# Substitutions in a nanobody against a NifB/NifX family protein

The target is a NifB/NifX family molybdenum-iron cluster-binding protein from Butyricicoccus.

Target sequence: MKIAAAYDNGTVCQDFAQTKQFKLYTIEDDHISQMEIVDVAGDPAQCLKQHGAGLLVCGKLDMMQQMALIQAGIAPFPGAYGEADMQVGALFVRMLESEKQEKQQQDACPTPEEGGCASCAHRDACQEYGK

Starting nanobody, numbered sequentially along the chain: QVQLQESGGGLVQAGDSLRLSCAASGRISDSYAFGWFRQAPGKEREFVAGIKWGDLFIHYADFVKGRFTISRDNVKNTVYLQMNSLKPEDTAVYYCAATDRPDSFDPEEEYDYWGQGTQVTVSS

Backbone model:
């Protein structure tokens, strides 16, 4: 499986509609084993699907874009900024931590490095989202 | 400004192991990637292995086939290349290289900083 980032010269492209490239990250069991740049060809969601992307790190994403990605089988993680590699790496680390915590702890985010759950990229259990 | 210093090269016999080290100093951030390249006599320099962000991003050239392992000591800012089951065709000068935010690991053109190289010679 691959993680994709909406890519603009090293950083996450802030407006998904303007994205001209994706950076694709190949996932192994405990590391990211490959990075490559691809040009967006045609419909972005189909482009991502054809390259085997299951997750997308991106900037601003409107509701129609989000629906199109989800229908293509792609989980979007919008609102990211800064270095693409760092944002993708952080998402991957959180995914690995979530798998382990499913067996050990079930109440809160496991490592409040700066102030509890605010540091989590996925904070469903910590933020009042869905409450 | 990044400086790189390779060490650990030498003369070994086929089948032996050798560990190369690359000590990095200067202005280095977590976004830096490190690569090992090698150049045999009369051949172009080629990618061997790359690593970024501790051990989170790792890529190997196809010819490695599990014989070499790249690793990084985040405290010492040192990158290692553990080379096992060495063959005479592994004889080359091995270079450590570094760059900020590469698009991929493989192209040597991505790398801004280079060490002086260390000679590895594998006798049959």
């Amino acid at each position: 499986m691959k993680i994709a980032a909406a890519y603009d010269n090293g950083t996450v492209c802030q407006d998904f509609a303007q994205t001209k490239q994706f950076k694709l990250y190949t996932i192994e069991d405990d590391h990211i084993s490959q990075m490559e740049i691809v040009d967006v060809a045609g419909d972005p969601a189909q482009c991502l699907k054809q390259h085997g992307a299951g997750l997308l790190v991106c900037g601003k994403l409107d509701m129609m874009q989000q629906m199109a990605l989800i229908q293509a089988g792609i989980a979007p993680f919008p609102g990211a900024y800064g270095e693409a590699d760092m944002q993708v790496g952080a998402l991957f680390v959180r995914m690995l931590e979530s798998e382990k915590q499913e067996k050990q702890q079930q109440d809160a985010c496991p490592t409040p490095e700066e102030g509890g759950c605010a540091s989590c990229a996925h904070r469903d259990a910590c933020q009042e989202y869905g409450k | 400004q990044v400086q790189l210093q390779e060490s650990g090269g030498g003369l070994v016999q086929a089948g032996d192991s050798l560990r190369l080290s690359c000590a990095a100093s200067g202005r280095i951030s977590d976004s830096y990637a490190f690569g090992w390249f090698r150049q045999a006599p009369g051949k172009e320099r080629e990618f061997v292995a790359g690593i970024k962000w501790g051990d989170l991003f790792i890529h190997y050239a196809d010819f490695v086939k599990g014989r070499f392992t790249i690793s990084r000591d985040n405290v010492k800012n040192t990158v290692y290349l553990q080379m096992n089951s060495l063959k005479p065709e592994d004889t080359a000068v091995y270079y450590c290289a570094a760059t900020d935010r590469p698009d991929s690991f493989d192209p040597e053109e991505e790398y801004d900083y280079w060490g002086q190289g260390t000679q590895v010679t594998v006798s049959s």

All structures and binding effects here, however plausible, are computed predictions rather than measurements.

## Round 1: phenylalanine in place of Trp53, leucine in place of Pro102, asparagine in place of Ser104

In the binder's CDR2, Trp53 rests against the target's helical Met86 and Gly89. In CDR3, Pro102 makes a backbone hydrogen bond to target Lys23, and Ser104 grazes target Met35.

The predicted interaction benefits greatly, and this variant becomes the running best. Phe53 lies against target Asp85 and Met86, Leu102 keeps the backbone bond and adds packing on Met35, and Asn104 remains peripheral. Binder Lys52 gains a salt bridge to target Glu83, while binder Arg101 trades packing on Glu83 for contact with Asn9. Covering the nonpolar Met35 may help, but no substitution can be credited individually.

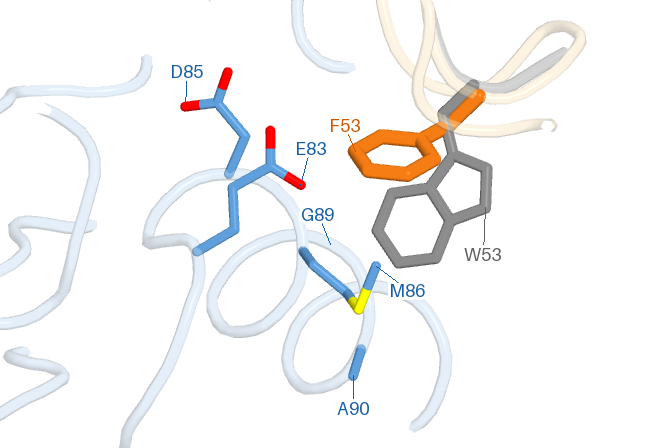
Phenylalanine in place of Trp53 near target Asp85, Met86 and Gly89, with the old side chain gray, the new one orange and target residues blue. The close-ups each come from a single predicted structure, whose polar contacts are dashed; the text follows the consensus of the predictions, so the two can differ.

## Round 2: isoleucine in place of Phe57

Phe57, in CDR2, touches target Tyr25, Ile32, Met35, Asp85 and Gly89, spanning strands and helix.

Predicted recognition is far poorer, so Phe57 stays. No reliable bound arrangement emerges. Isoleucine is hydrophobic too, but probably cannot fill the space that a flat ring occupies.

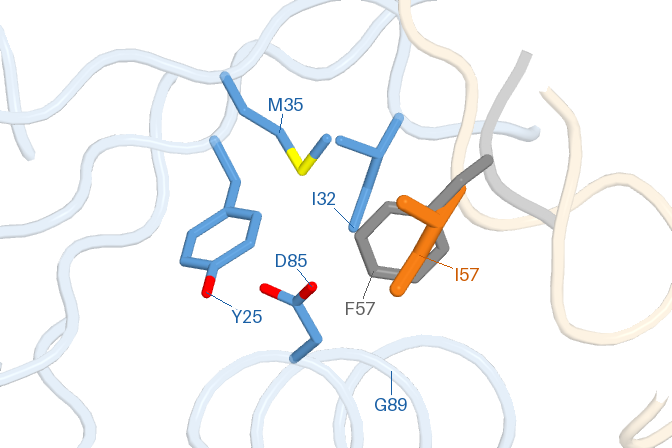
Isoleucine in place of Phe57, among target Tyr25, Ile32, Met35, Asp85 and Gly89.

## Round 3: threonine in place of Tyr32

The binder's Tyr32, in CDR1, has no consistent contact with the target.

With threonine there, binding should strengthen, and the substitution is carried forward. Thr32 makes no lasting contact either, so the contacts do not explain the gain.

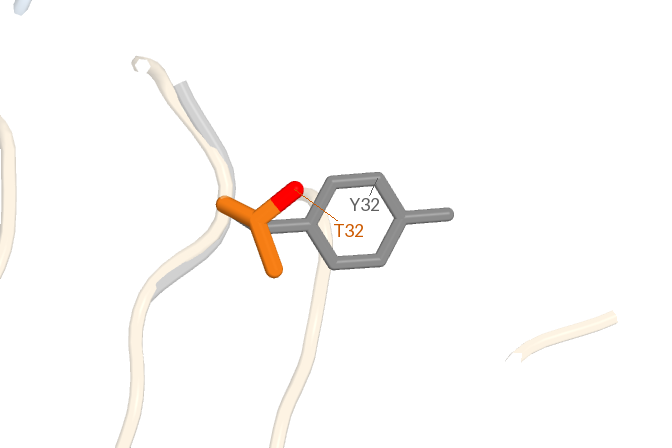
Threonine in place of binder Tyr32, with no target residue close enough to draw.

## Round 4: glutamine in place of Leu102, phenylalanine in place of Asp103

Leu102 covers target Met35. Its neighbor Asp103 hydrogen-bonds to target Tyr7 and lies against Tyr7 and Ile37. Both make backbone bonds to target Lys23.

The computed effect on binding is strongly unfavorable, and the pair is dropped. The complex cannot be modelled with confidence. Glutamine may be too polar for Met35, and phenylalanine cannot reproduce aspartate's hydrogen bonding; either could be responsible.

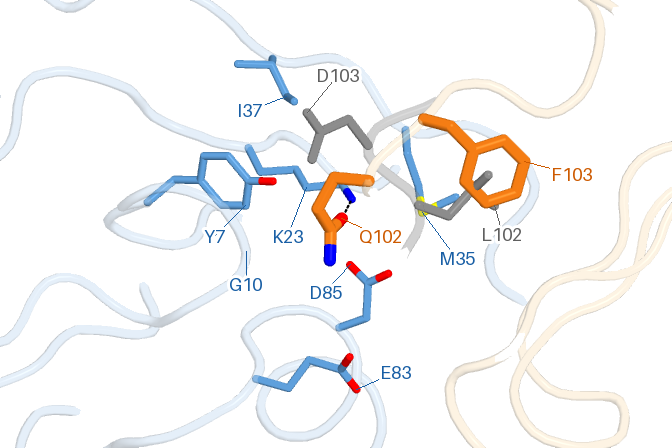
Glutamine in place of Leu102 and phenylalanine in place of Asp103, near target Tyr7, Lys23, Met35 and Ile37.

## Round 5: arginine in place of Ile58, lysine in place of Arg101

Ile58, in CDR2, meets the target only through a backbone hydrogen bond with Ile32. Arg101 hydrogen-bonds to target Asn9 and touches Asn9 and Gly10.

The modelled interaction benefits, and both substitutions join the running best. Arg58 keeps the backbone bond, forms a salt bridge with target Asp30, and both hydrogen-bonds to and leans on His31. Lys101 retains Asn9 but loses Gly10, and binder Ser31 gains a hydrogen bond to target Glu83. A long, positive side chain plausibly suits the acidic Asp30 loop, though this round does not separate the two changes.

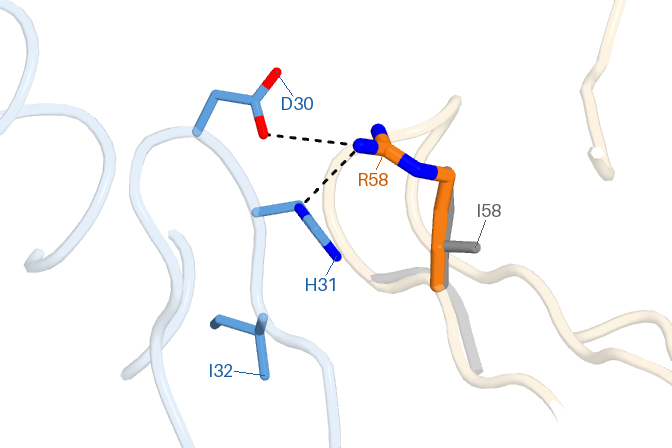
Arginine in place of Ile58, beside target Asp30, His31 and Ile32.

## Round 6: glycine in place of Asp55, glutamate in place of Asp106

Asp55, in CDR2, only brushes target His31, as Asp106, in CDR3, does target Gln34.

Predicted recognition is better, and both are kept. Gly55 stays marginal and Glu106 has no regular partner. Binder Asp103 gains a salt bridge to target Lys23, while binder Lys52 loses its bridge to Glu83. Removing a negative charge near target Asp30 or easing the CDR2 turn might help, but the direct contacts reveal little.

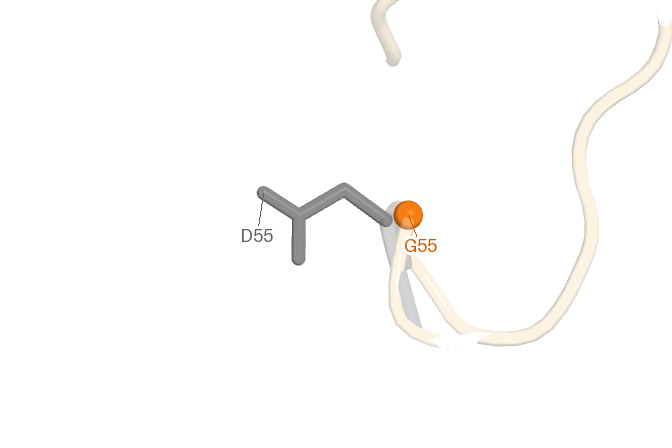
Glycine in place of Asp55, with no target residue near enough to show.

## Round 7: phenylalanine in place of Gly55, methionine in place of Leu56

Gly55 skims target His31. Leu56, in CDR2, bonds backbone to backbone with target Ile32 and nestles against the helix at Gly89, Phe92 and Val93.

With these applied, binding should weaken, so the running best stands. Phe55 adds no real contact, and Met56 loses Phe92. The binder's salt bridges switch back, with Lys52 regaining target Glu83 and Asp103 losing Lys23. Thinner packing on the helix is one possible cause.

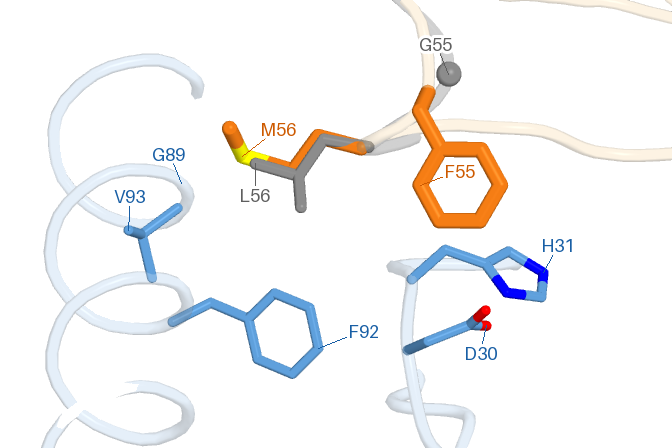
Phenylalanine in place of Gly55 and methionine in place of Leu56, near target His31, Gly89, Phe92 and Val93.

## Round 8: isoleucine in place of both Leu56 and Arg58

Leu56 covers target Gly89, Phe92 and Val93, while Arg58 engages Asp30 and His31.

The predicted effect is strongly unfavorable, and neither is kept. Both backbone bonds survive, but Ile56 reaches only Val93 on the helix, and Ile58 touches His31 without the salt bridge or side-chain hydrogen bond. Binder Lys101 and Asp103 also lose packing on target Asn9 and Tyr7. Isoleucine branches closer to the backbone than leucine, which may spoil the fit at 56.

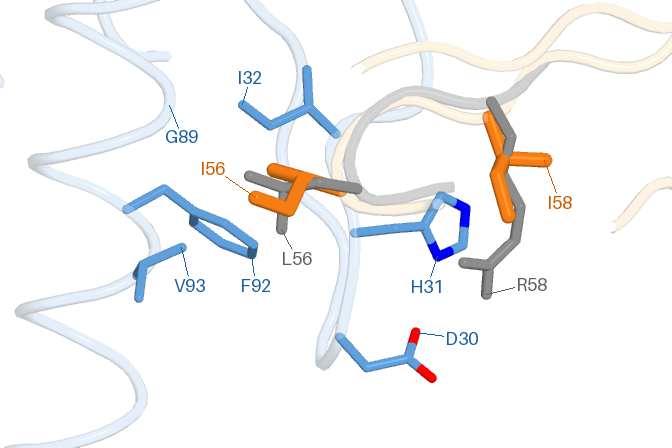
Isoleucine in place of Leu56 and Arg58, near target Asp30, His31, Gly89, Phe92 and Val93.

## Round 9: tyrosine in place of Leu56, histidine in place of Asp100, tyrosine in place of Phe105

Leu56 sits on the target helix. In CDR3, Asp100 hardly reaches target Glu83, and Phe105 rests on Met35.

The computed interaction suffers badly, and all three are discarded. No dependable pose is found. Tyrosine could crowd the leucine site or bring an unwelcome hydroxyl near Met35, but the cause is unresolved.

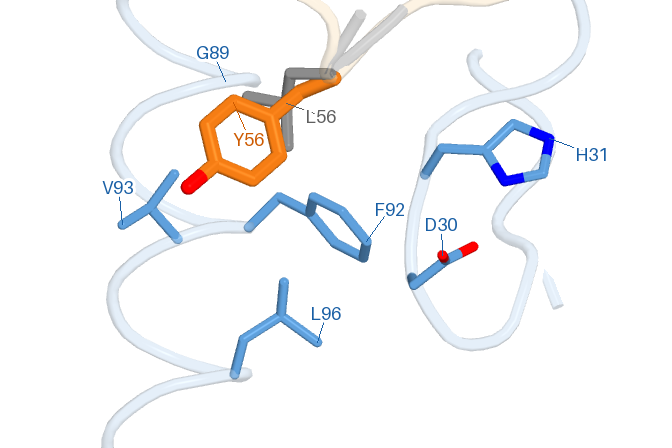
Tyrosine in place of Leu56, near target Gly89, Phe92, Val93 and Leu96.

## Round 10: isoleucine in place of Arg58

Arg58 pairs with target Asp30 and hydrogen-bonds to His31.

Predicted recognition is poorer, so arginine stays. Only the backbone bond to target Ile32 remains. This isolates arginine's advantage, probably its polar contacts with the loop. The steeper drop in round 8 suggests that Ile56 carries a cost of its own.

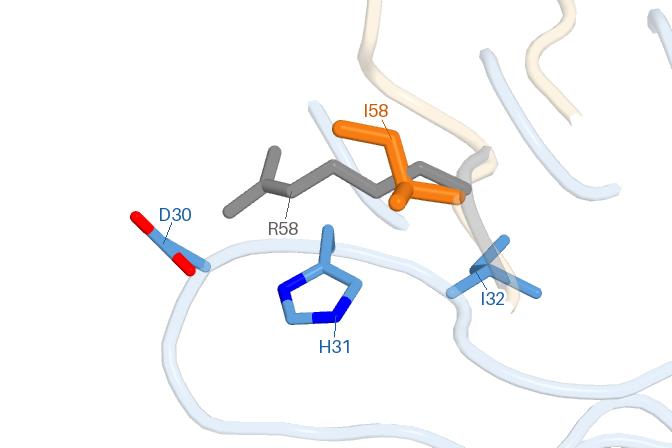
Isoleucine in place of Arg58, beside target Asp30, His31 and Ile32.

## Round 11: tyrosine in place of Phe57, serine in place of Leu102

Phe57 lies between the target's strands and helix, and it shares target Met35 with Leu102.

With this pair, binding should weaken sharply, and the running best is unchanged. Tyr57 hydrogen-bonds to the backbone of target Asp85 but loses Gly89, while Ser102 leaves Met35. Binder Lys101 and Asp103 lose packing on target Asn9 and Tyr7. The new hydrogen bond apparently cannot offset the lost packing.

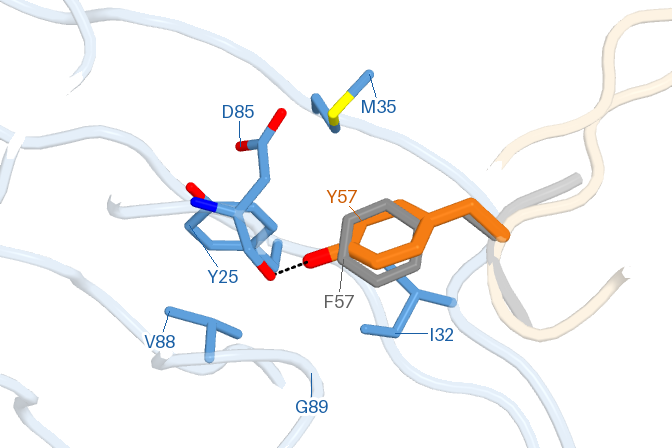
Tyrosine in place of Phe57, among target Tyr25, Ile32, Met35, Asp85 and Gly89.

## Round 12: tryptophan in place of Phe57, proline in place of Leu102

Phe57 reaches from target Tyr25 to Gly89, and Leu102 contacts Lys23 and Met35.

The modelled effect is strongly unfavorable, and the pair is set aside. The binder has no convincing placement. The starting design docks with Pro102, so an oversized Trp57 is the likelier cause, though it is not tested alone.

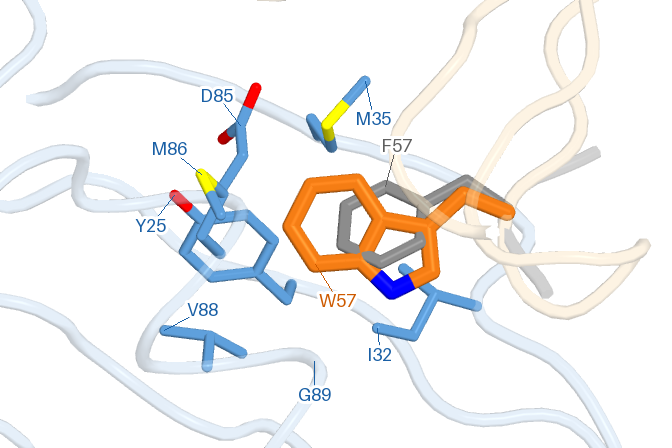
Tryptophan in place of Phe57, near target Tyr25, Ile32, Met35, Asp85 and Gly89.

## Round 13: isoleucine in place of both Leu56 and Arg58, tryptophan in place of Phe105

Leu56 holds the target helix, Arg58 the Asp30 loop, and Phe105 the side chain of Met35.

The predicted interaction suffers, and none is carried forward. The isoleucines lose the same contacts as in round 8. Trp105 keeps Met35 and hydrogen-bonds to the backbone of target Ser33, which binder His59 releases. Binder Asp103 loses its bridge to target Lys23. The decline is milder than in round 8, so tryptophan may partly compensate.

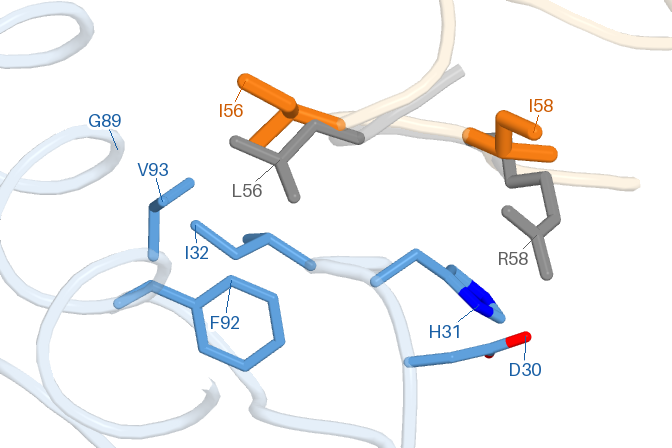
Isoleucine in place of Leu56 and Arg58, with target Asp30, His31, Ile32, Gly89, Phe92 and Val93.

## Round 14: glutamate in place of Ser31, valine in place of Leu56

Binder Ser31, in CDR1, now only grazes target Glu83. Leu56 touches target Gly89, Phe92 and Val93.

Predicted recognition is far poorer, and both are dropped. Glu31 rests on target Met86, while Val56 keeps its backbone bond but, on the helix, only Val93. Binder His59 loses packing on target Ser33 and Gln34, and Lys101 on Asn9. Valine seems too short, and glutamate may also be repelled by target Glu83 and Asp85.

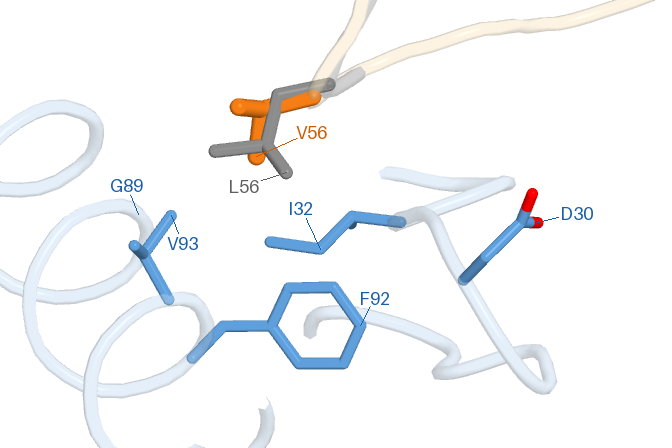
Valine in place of Leu56, near target Gly89, Phe92 and Val93.

## Round 15: methionine in place of Phe53

Phe53 lies against target Asp85 and Met86.

With methionine there, binding should weaken, so phenylalanine stays. Met53 touches the same residues, although binder Asp103 loses packing on target Tyr7. The contacts explain little; a rigid ring may simply cover this surface better than a flexible chain.

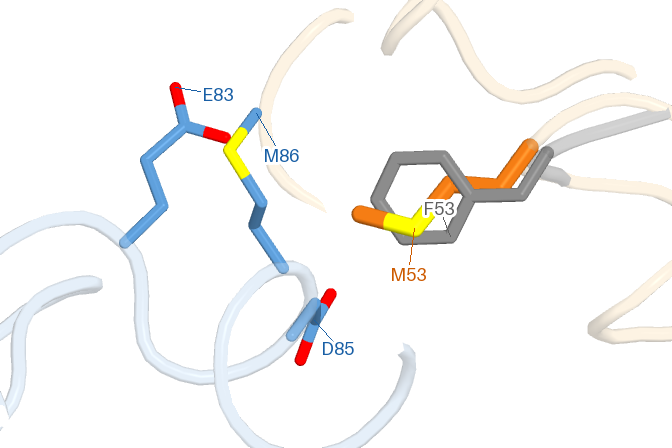
Methionine in place of Phe53, near target Glu83, Asp85 and Met86.

## The final design

The best design overall comes from round 6 and carries Thr32, Phe53, Gly55, Arg58, Lys101, Leu102, Asn104 and Glu106. It is predicted to bind far better than the start, with a confidently modelled interface.

Final sequence: QVQLQESGGGLVQAGDSLRLSCAASGRISDSTAFGWFRQAPGKEREFVAGIKFGGLFRHYADFVKGRFTISRDNVKNTVYLQMNSLKPEDTAVYYCAATDKLDNFEPEEEYDYWGQGTQVTVSS

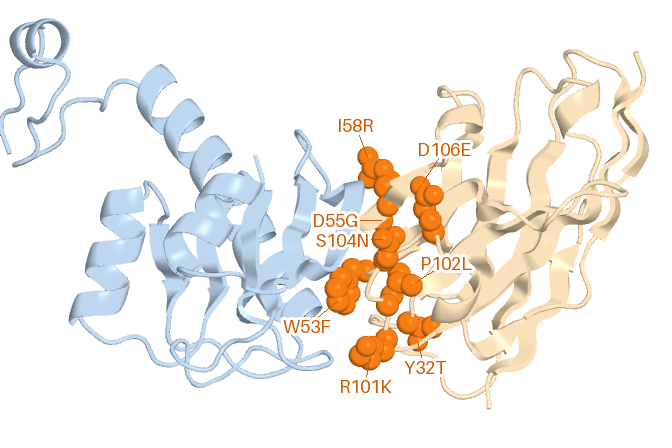
The whole final complex, with the target pale blue, the binder pale orange and side chains that differ from the start as orange spheres.

## What this target wants

The predictions favor a hydrophobic CDR2 core: phenylalanine at 57 between the target's strands and helix, leucine at 56 against Gly89, Phe92 and Val93, and phenylalanine at 53 on Asp85 and Met86. Polar contacts frame this core. Binder Arg58 pairs with target Asp30, Lys52 with Asp85, and His59 with the Ser33 backbone, while positions 56 and 58 bond to the backbone of target Ile32.

In CDR3, the favored design covers target Met35 with leucine at 102 and an aromatic ring at 105, holds Tyr7 and Lys23 with aspartate at 103, and rests Lys101 on Asn9.

The predictions argue against isoleucine at 57 or 58 and methionine at 53. Every variant replacing Leu56, Leu102 or Asp103, or enlarging Phe57, also fares worse, though always alongside other substitutions. Close fit appears to matter more than hydrophobicity alone.